The target is an ABM domain-containing protein from Sphingomonadaceae.

Target sequence: MAIGAFVTLTPKVGAAAELLERTVDVIADVRTEPGNLMSVTLRDPDQPEKIFLFEIYRDQAAIAAHKVAAHSVEKGPAVHALFGEPLHTAWFETVDWPEDPRS

Starting nanobody sequence: QVQLQESGGGLVQSGGSLRLSCAASRNLNNFLTMGWYRQAPGNQRELVASITFLGTTKYVDSVKGRFTISRDIAENTVYLQMNSLNPEDTAVYYCKGEQDHGPFSYDYWGKGTQVTVSS

Computed backbone of the complex, before any changes:
């Protein structure tokens, strides 16, 4: 079974635009990871400063690789510096989802 | 804020048992993995046992068969049942919560609880 994540990012006051720009940039790199099956950056119109992510990873090994990937190490500190609160992540096991049957 | 609070440490005679608790301030599914680590004076902090959000457990060889990691999802608490304790188990025991998101992965640590095993 794949592993799902729902992530909420909350920027420091005044940092919302920069956080969004840097998040979109690093998530593009995340999509190049063999074990990242989906990563989507979202906004809630009623909470325009916050950033939400929906992600699917193949397994826990894929998440371990994601943690140490060069783009995570190189770009992560700059993104983290813009957080006004610790990120919120909830992890899920997938039950059913429309995935590419070959990878 | 994410907080982890350990309890259950103390002084116990060799061969005895203790149960450590780690209460989390968030639902346990917020952590990819939670675990217990220990550090004796002059030594490196070492993994003792871990449990994933799916319930998969791991143990270091020196505690296998004697220690059991478990969780109570409704109480947001992770436990370490320690049986057949010996003086080599004496250490400060730390709860760890891994809240992973690639470039922003964080390890959260409790303050530690002392376990002392007398001979």
């Amino acid at each position: 079974m794949a592993i799902g994540a729902f992530v909420t990012l909350t920027p420091k006051v005044g940092a919302a635009a920069e956080l969004l720009e840097r998040t979109v940039d690093v998530i593009a790199d995340v999509r190049t990871e063999p074990g990242n099956l989906m990563s989507v950056t979202l906004r809630d119109p009623d909470q325009p400063e916050k950033i939400f992510l929906f992600e699917i990873y193949r397994d826990q090994a894929a998440i371990a690789a994601h943690k140490v990937a060069a783009h995570s190490v190189e770009k992560g500190p700059a993104v983290h510096a813009l957080f006004g609160e610790p990120l919120h992540t909830a992890w899920f096991e997938t039950v059913d989802w429309p995935e590419d049957p070959r990878s | 804020q994410v907080q982890l609070q350990e309890s259950g440490g103390g002084l116990v005679q060799s061969g005895g048992s203790l149960r450590l608790s780690c209460a989390a301030s968030r639902n346990l599914n917020n952590f990819l993995t939670m675990g217990w680590y220990r550090q004796a004076p002059g030594n490196q902090r070492e993994l003792v046992a871990s449990i994933t959000f799916l319930g998969t457990t791991k143990y270091v060889d020196s505690v296998k068969g004697r220690f059991t990691i478990s969780r109570d999802i409704a109480e947001n608490t992770v436990y370490l049942q320690m049986n057949s304790l010996n003086p080599e188990d004496t250490a400060v025991y730390y709860c760890k919560g891994e809240q992973d998101h690639g470039p922003f992965s964080y390890d959260y640590w409790g303050k530690g609880t002392q376990v002392t095993v007398s001979s």

All structures and binding outcomes here are computed predictions, and none has been measured.

What happens when N30→Q lengthens an amide side chain in the binder's CDR1?

Prediction: The substitution is predicted to be harmless, but brings no gain. N30 hydrogen-bonds to target H88, whereas Q30 only grazes target T89 and W91. Hydrogen bonds to the target's backbone also shift, forming at binder N29 and breaking at Q99. The starting design remains the template, the best design so far, on which each mutant is built.

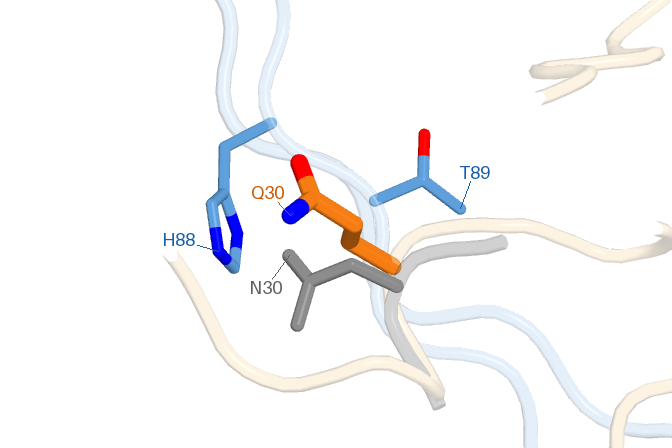
N30→Q is shown near target H88 and T89, with the old side chain gray, the new one orange and the target's residues blue. Each close-up shows one of several predicted models, with close polar atoms joined by dashes; only those that persist from model to model count as bonds in the text.

How does F53→L, which trades an aromatic ring in CDR2 for a branched chain, affect binding?

Prediction: This mutant is predicted to bind worse. Binder F53 rests against target I3, W91 and F92, and with leucine no reliable binding arrangement emerges. That hydrophobic patch may need the broad, flat face of phenylalanine.

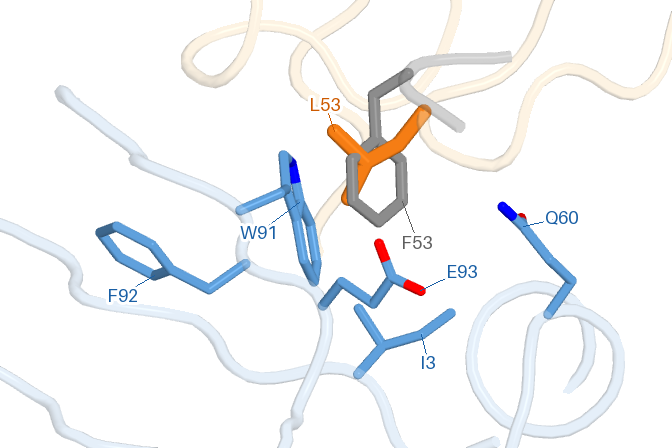
F53→L is shown with target I3, W91 and F92.

What does a positive charge in CDR2, introduced by L54→K, do?

Prediction: Lysine is predicted to be tolerated, and the template stays as it is. Like leucine, it lies against target E93, and it adds a salt bridge there. The cost of stripping water from the charges may cancel the benefit of pairing them.

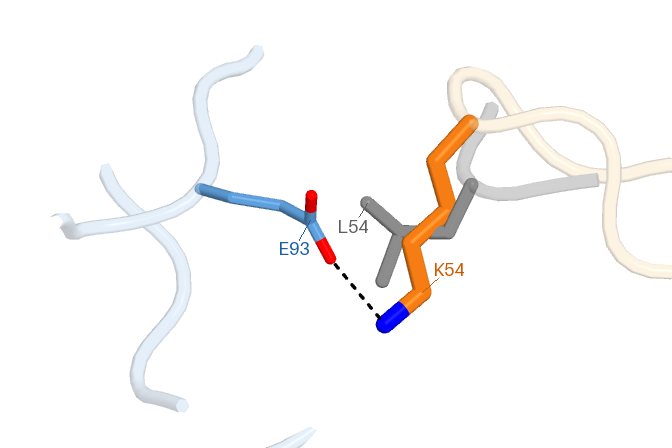
L54→K is shown beside target E93.

What follows when F53→Y adds a hydroxyl to the binder's ring?

Prediction: The substitution is predicted to weaken binding. The mutant cannot be placed on the target with confidence, so its contacts are unknown. A polar hydroxyl plausibly fits poorly where phenylalanine meets target I3, W91 and F92.

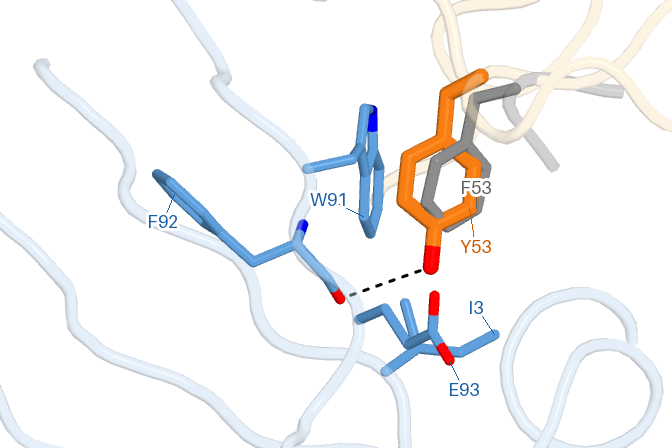
F53→Y appears with target I3, W91, F92 and E93.

Does it matter where a CDR1 side chain branches, as in L32→I?

Prediction: The mutant outperforms the template in silico and takes its place. Leucine touches target I63 and W91, while isoleucine here keeps only W91. Nearby, binder N29 and N30 gain hydrogen bonds to the backbone of target W91 and T89, respectively, so the benefit may come from how the loop settles.

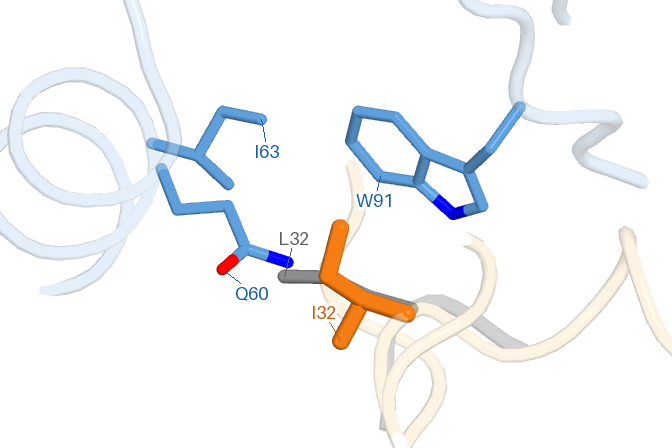
L32→I is shown among target Q60, I63 and W91.

How does the binder fare with the larger ring of F53→W?

Prediction: Tryptophan is predicted to be harmful. The fit of F53 against target I3, W91 and F92 gives way to an uncertain pose. Being aromatic is apparently not enough, and the indole may be too bulky.

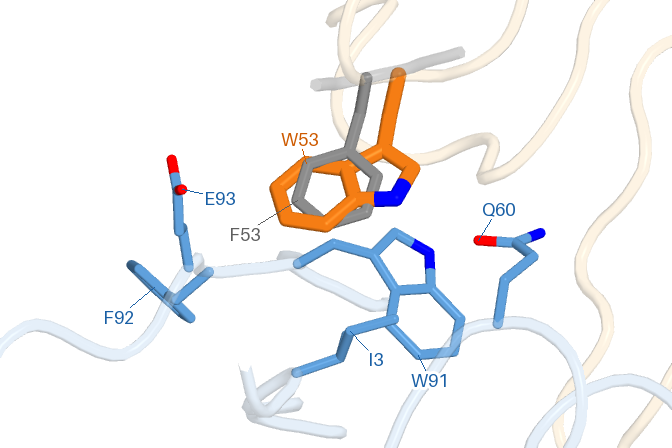
F53→W is drawn with target I3, W91 and F92.

What if L54→G removes a CDR2 side chain altogether?

Prediction: This mutant underperforms in silico. Leucine leans on target E93, but glycine makes no lasting contact, even though binder F53 now reaches E93. Since lysine is tolerated, the position seems to need a side chain long enough to meet the target.

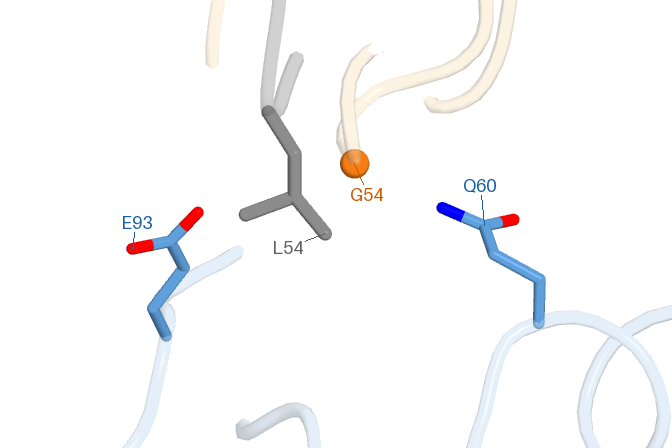
L54→G is shown near target Q60 and E93.

What is the effect of F31→S, which puts a small polar residue in CDR1?

Prediction: It is predicted to be severely damaging. Binder F31 only brushes target W91, yet the mutant has no dependable pose. So light a contact does not explain the loss, and the ring may instead support the binder's own loop.

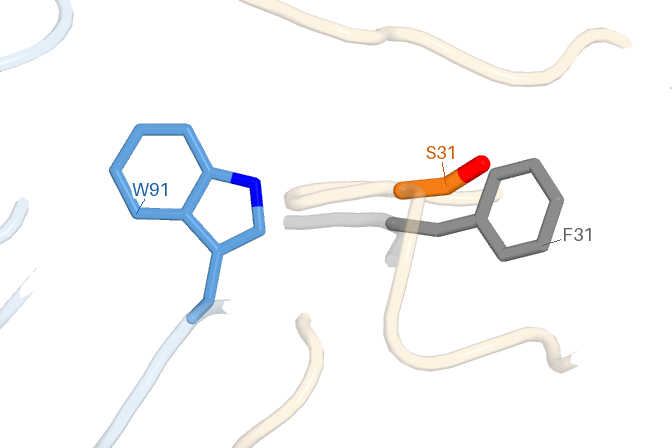
F31→S is shown beside target W91.

How does an amide compare with the CDR2 ring in F53→N?

Prediction: The mutant is predicted to bind far worse, and its position on the target is unresolved. Small, polar asparagine probably cannot cover target I3, W91 and F92 as phenylalanine does. The loss exceeds those with leucine, tyrosine or tryptophan, which all retain more hydrophobic surface.

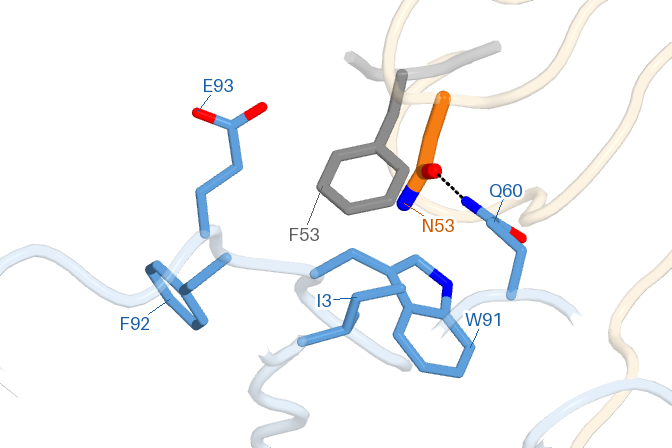
F53→N appears with target I3, W91 and F92.

What happens when P103→E swaps a rigid CDR3 residue for a flexible acid?

Prediction: Binding is predicted to stay about the same, so the template keeps proline. P103 sits against target V26 and S72, whereas glutamate hydrogen-bonds to target H66 and S72 and touches G76. Binder G102 loses its backbone hydrogen bond to target H66, among other shifts, and the gains and losses may balance.

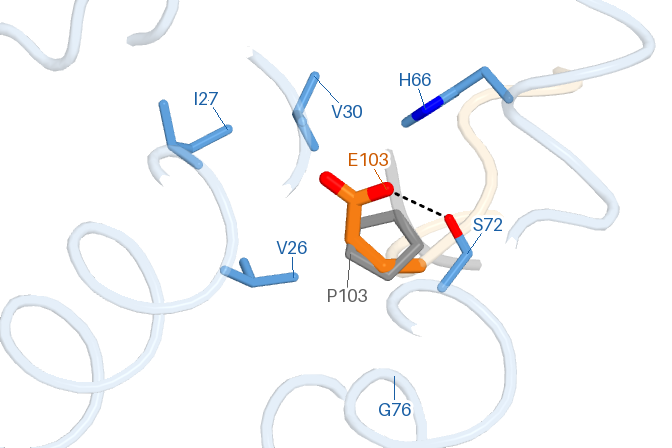
P103→E is shown with target V26, H66, S72 and G76.

Does turning a CDR3 amide into an acid, through Q99→E, make a difference?

Prediction: The substitution is predicted to be harmful. Both side chains merely skim the target around L87 and T89. Elsewhere, binder N29 loses its hydrogen bond to target W91 and binder T52 leaves target Q60, but other contacts form, so the cause is unclear.

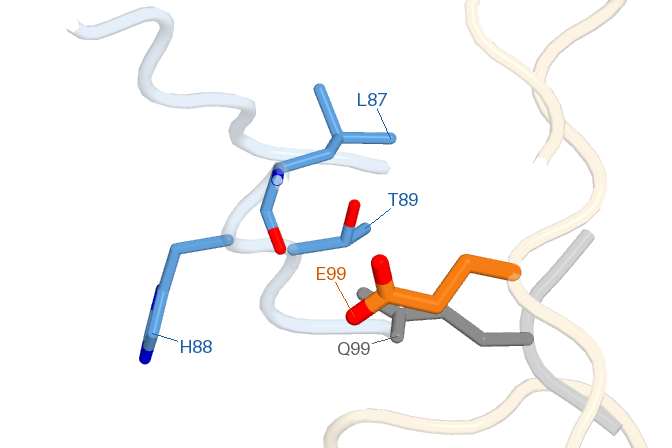
Q99→E is drawn near target L87, H88 and T89.

What comes of adding a side chain in CDR3 with G102→T?

Prediction: The mutant underperforms the template in silico. Either residue hydrogen-bonds to target H66 through its backbone, although binder N29 loses its bond to target W91. The local contacts explain little, but glycine may allow a loop shape that threonine strains.

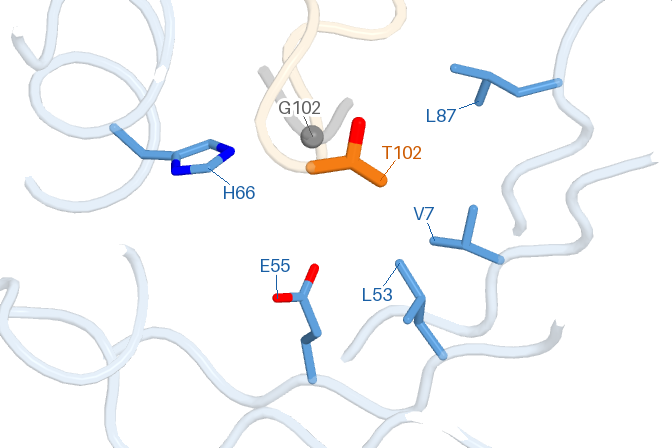
G102→T is shown with target V7, E55 and H66.

How does F31→A, with a small nonpolar residue in CDR1, perform?

Prediction: Alanine is predicted to weaken binding. As with serine, removing a ring that hardly meets target W91 leaves no trustworthy pose. Both results suggest that the bulk of F31 has a structural role in the binder.

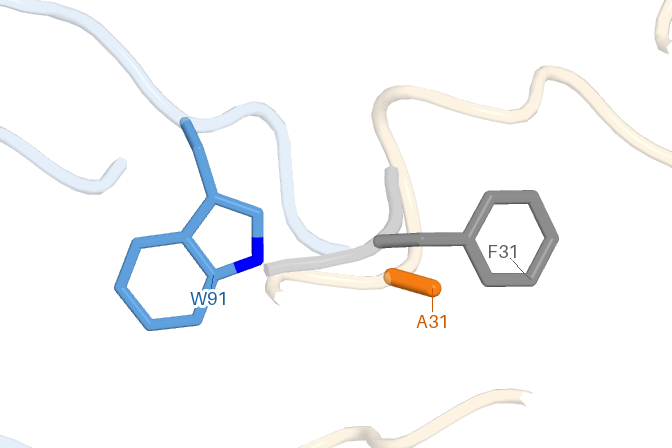
F31→A appears next to target W91.

What does N30→E, a longer and negatively charged side chain in CDR1, do?

Prediction: This mutant is predicted to bind far better and becomes the template. E30 keeps the hydrogen bonds that asparagine makes to target H88 and the T89 backbone, now nestles against both residues, and bonds through its own backbone to target W91. Binder R26 also engages target H88, and binder V2 meets target P86. Glutamine, of similar length, gives no gain in the starting design, which suggests that the carboxylate matters, though the templates differ at position 32.

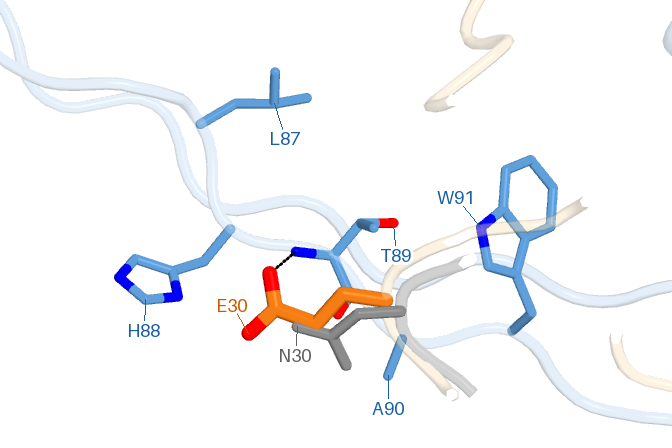
N30→E is shown along target L87, H88, T89, A90 and W91.

What happens when I32→N makes a hydrophobic CDR1 position polar?

Prediction: The substitution is predicted to be advantageous and is carried forward with E30. In the E30 template, isoleucine touches target Q60, I63 and W91. Asparagine stays against W91 and hydrogen-bonds to Q60, while binder E98 gains a salt bridge to target K67. An amide may suit this boundary between polar and aromatic surface.

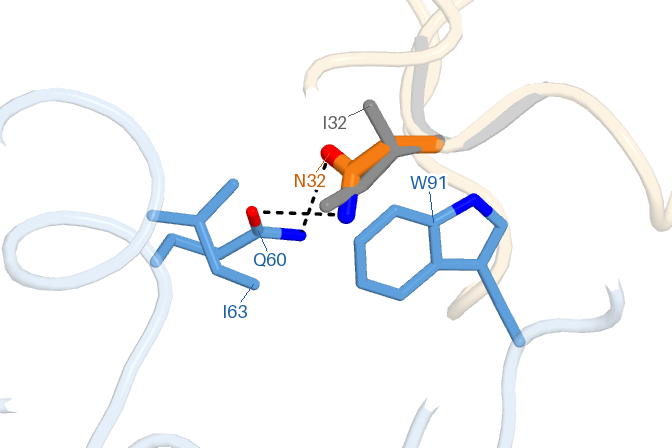
I32→N is drawn among target Q60, I63 and W91.

How does CDR3 respond to the short amide of P103→N?

Prediction: The substitution is predicted to weaken binding greatly and is not kept. Proline fits against target V26 and S72, with a backbone hydrogen bond to target H80, while the mutant has no convincing pose. Because glutamate is tolerated on an earlier template, losing the ring is unlikely to be the whole cause. Asparagine may be too short to make compensating bonds.

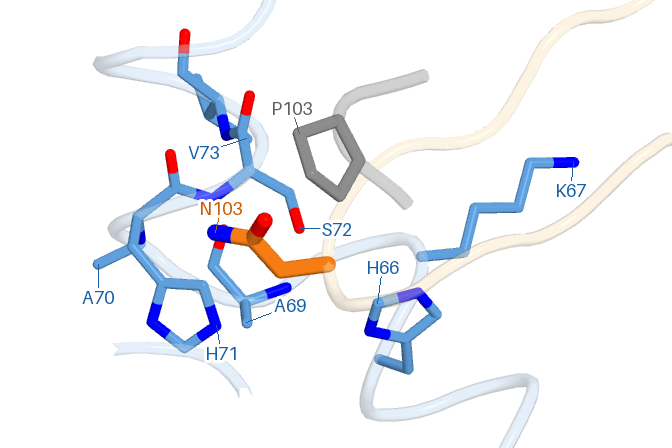
P103→N is laid onto the template's pose, near target H66, K67 and S72.

The best design overall carries N30→E/L32→N relative to the start. It is predicted to bind far better than the starting nanobody, with moderate confidence in its modelled interface.

Final sequence: QVQLQESGGGLVQSGGSLRLSCAASRNLNEFNTMGWYRQAPGNQRELVASITFLGTTKYVDSVKGRFTISRDIAENTVYLQMNSLNPEDTAVYYCKGEQDHGPFSYDYWGKGTQVTVSS

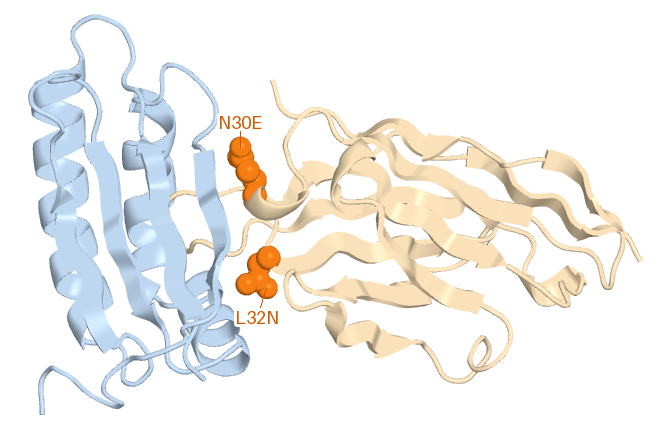
The final complex shows the target in pale blue and the binder in pale orange, with side chains that differ from the start as orange spheres.

The predictions favor a binder whose CDR1 hydrogen-bonds along target P86 to W91, using R26, N29 and especially a glutamate at position 30. At binder position 32 they favor asparagine, which bonds to target Q60 while touching W91. In CDR2, they prefer phenylalanine at 53 against target I3, W91 and F92, and a side chain at 54, leucine or lysine, that reaches target E93.

In the modelled CDR3, binder F104 occupies a hydrophobic site that includes target V26, V79 and F83, and binder H101 lies against target V7, T89 and W91. The binder's acidic E98, D100 and D107 pair with target K67. None of these binder residues is varied, so their importance is inferred from contacts alone.

The predictions argue against resizing binder F53 or making it polar, shrinking F31, or removing the side chain at 54. They also disfavor glutamate at 99, threonine at 102 and asparagine at 103, so Q99, G102 and P103 are the safer choices for the binder's CDR3.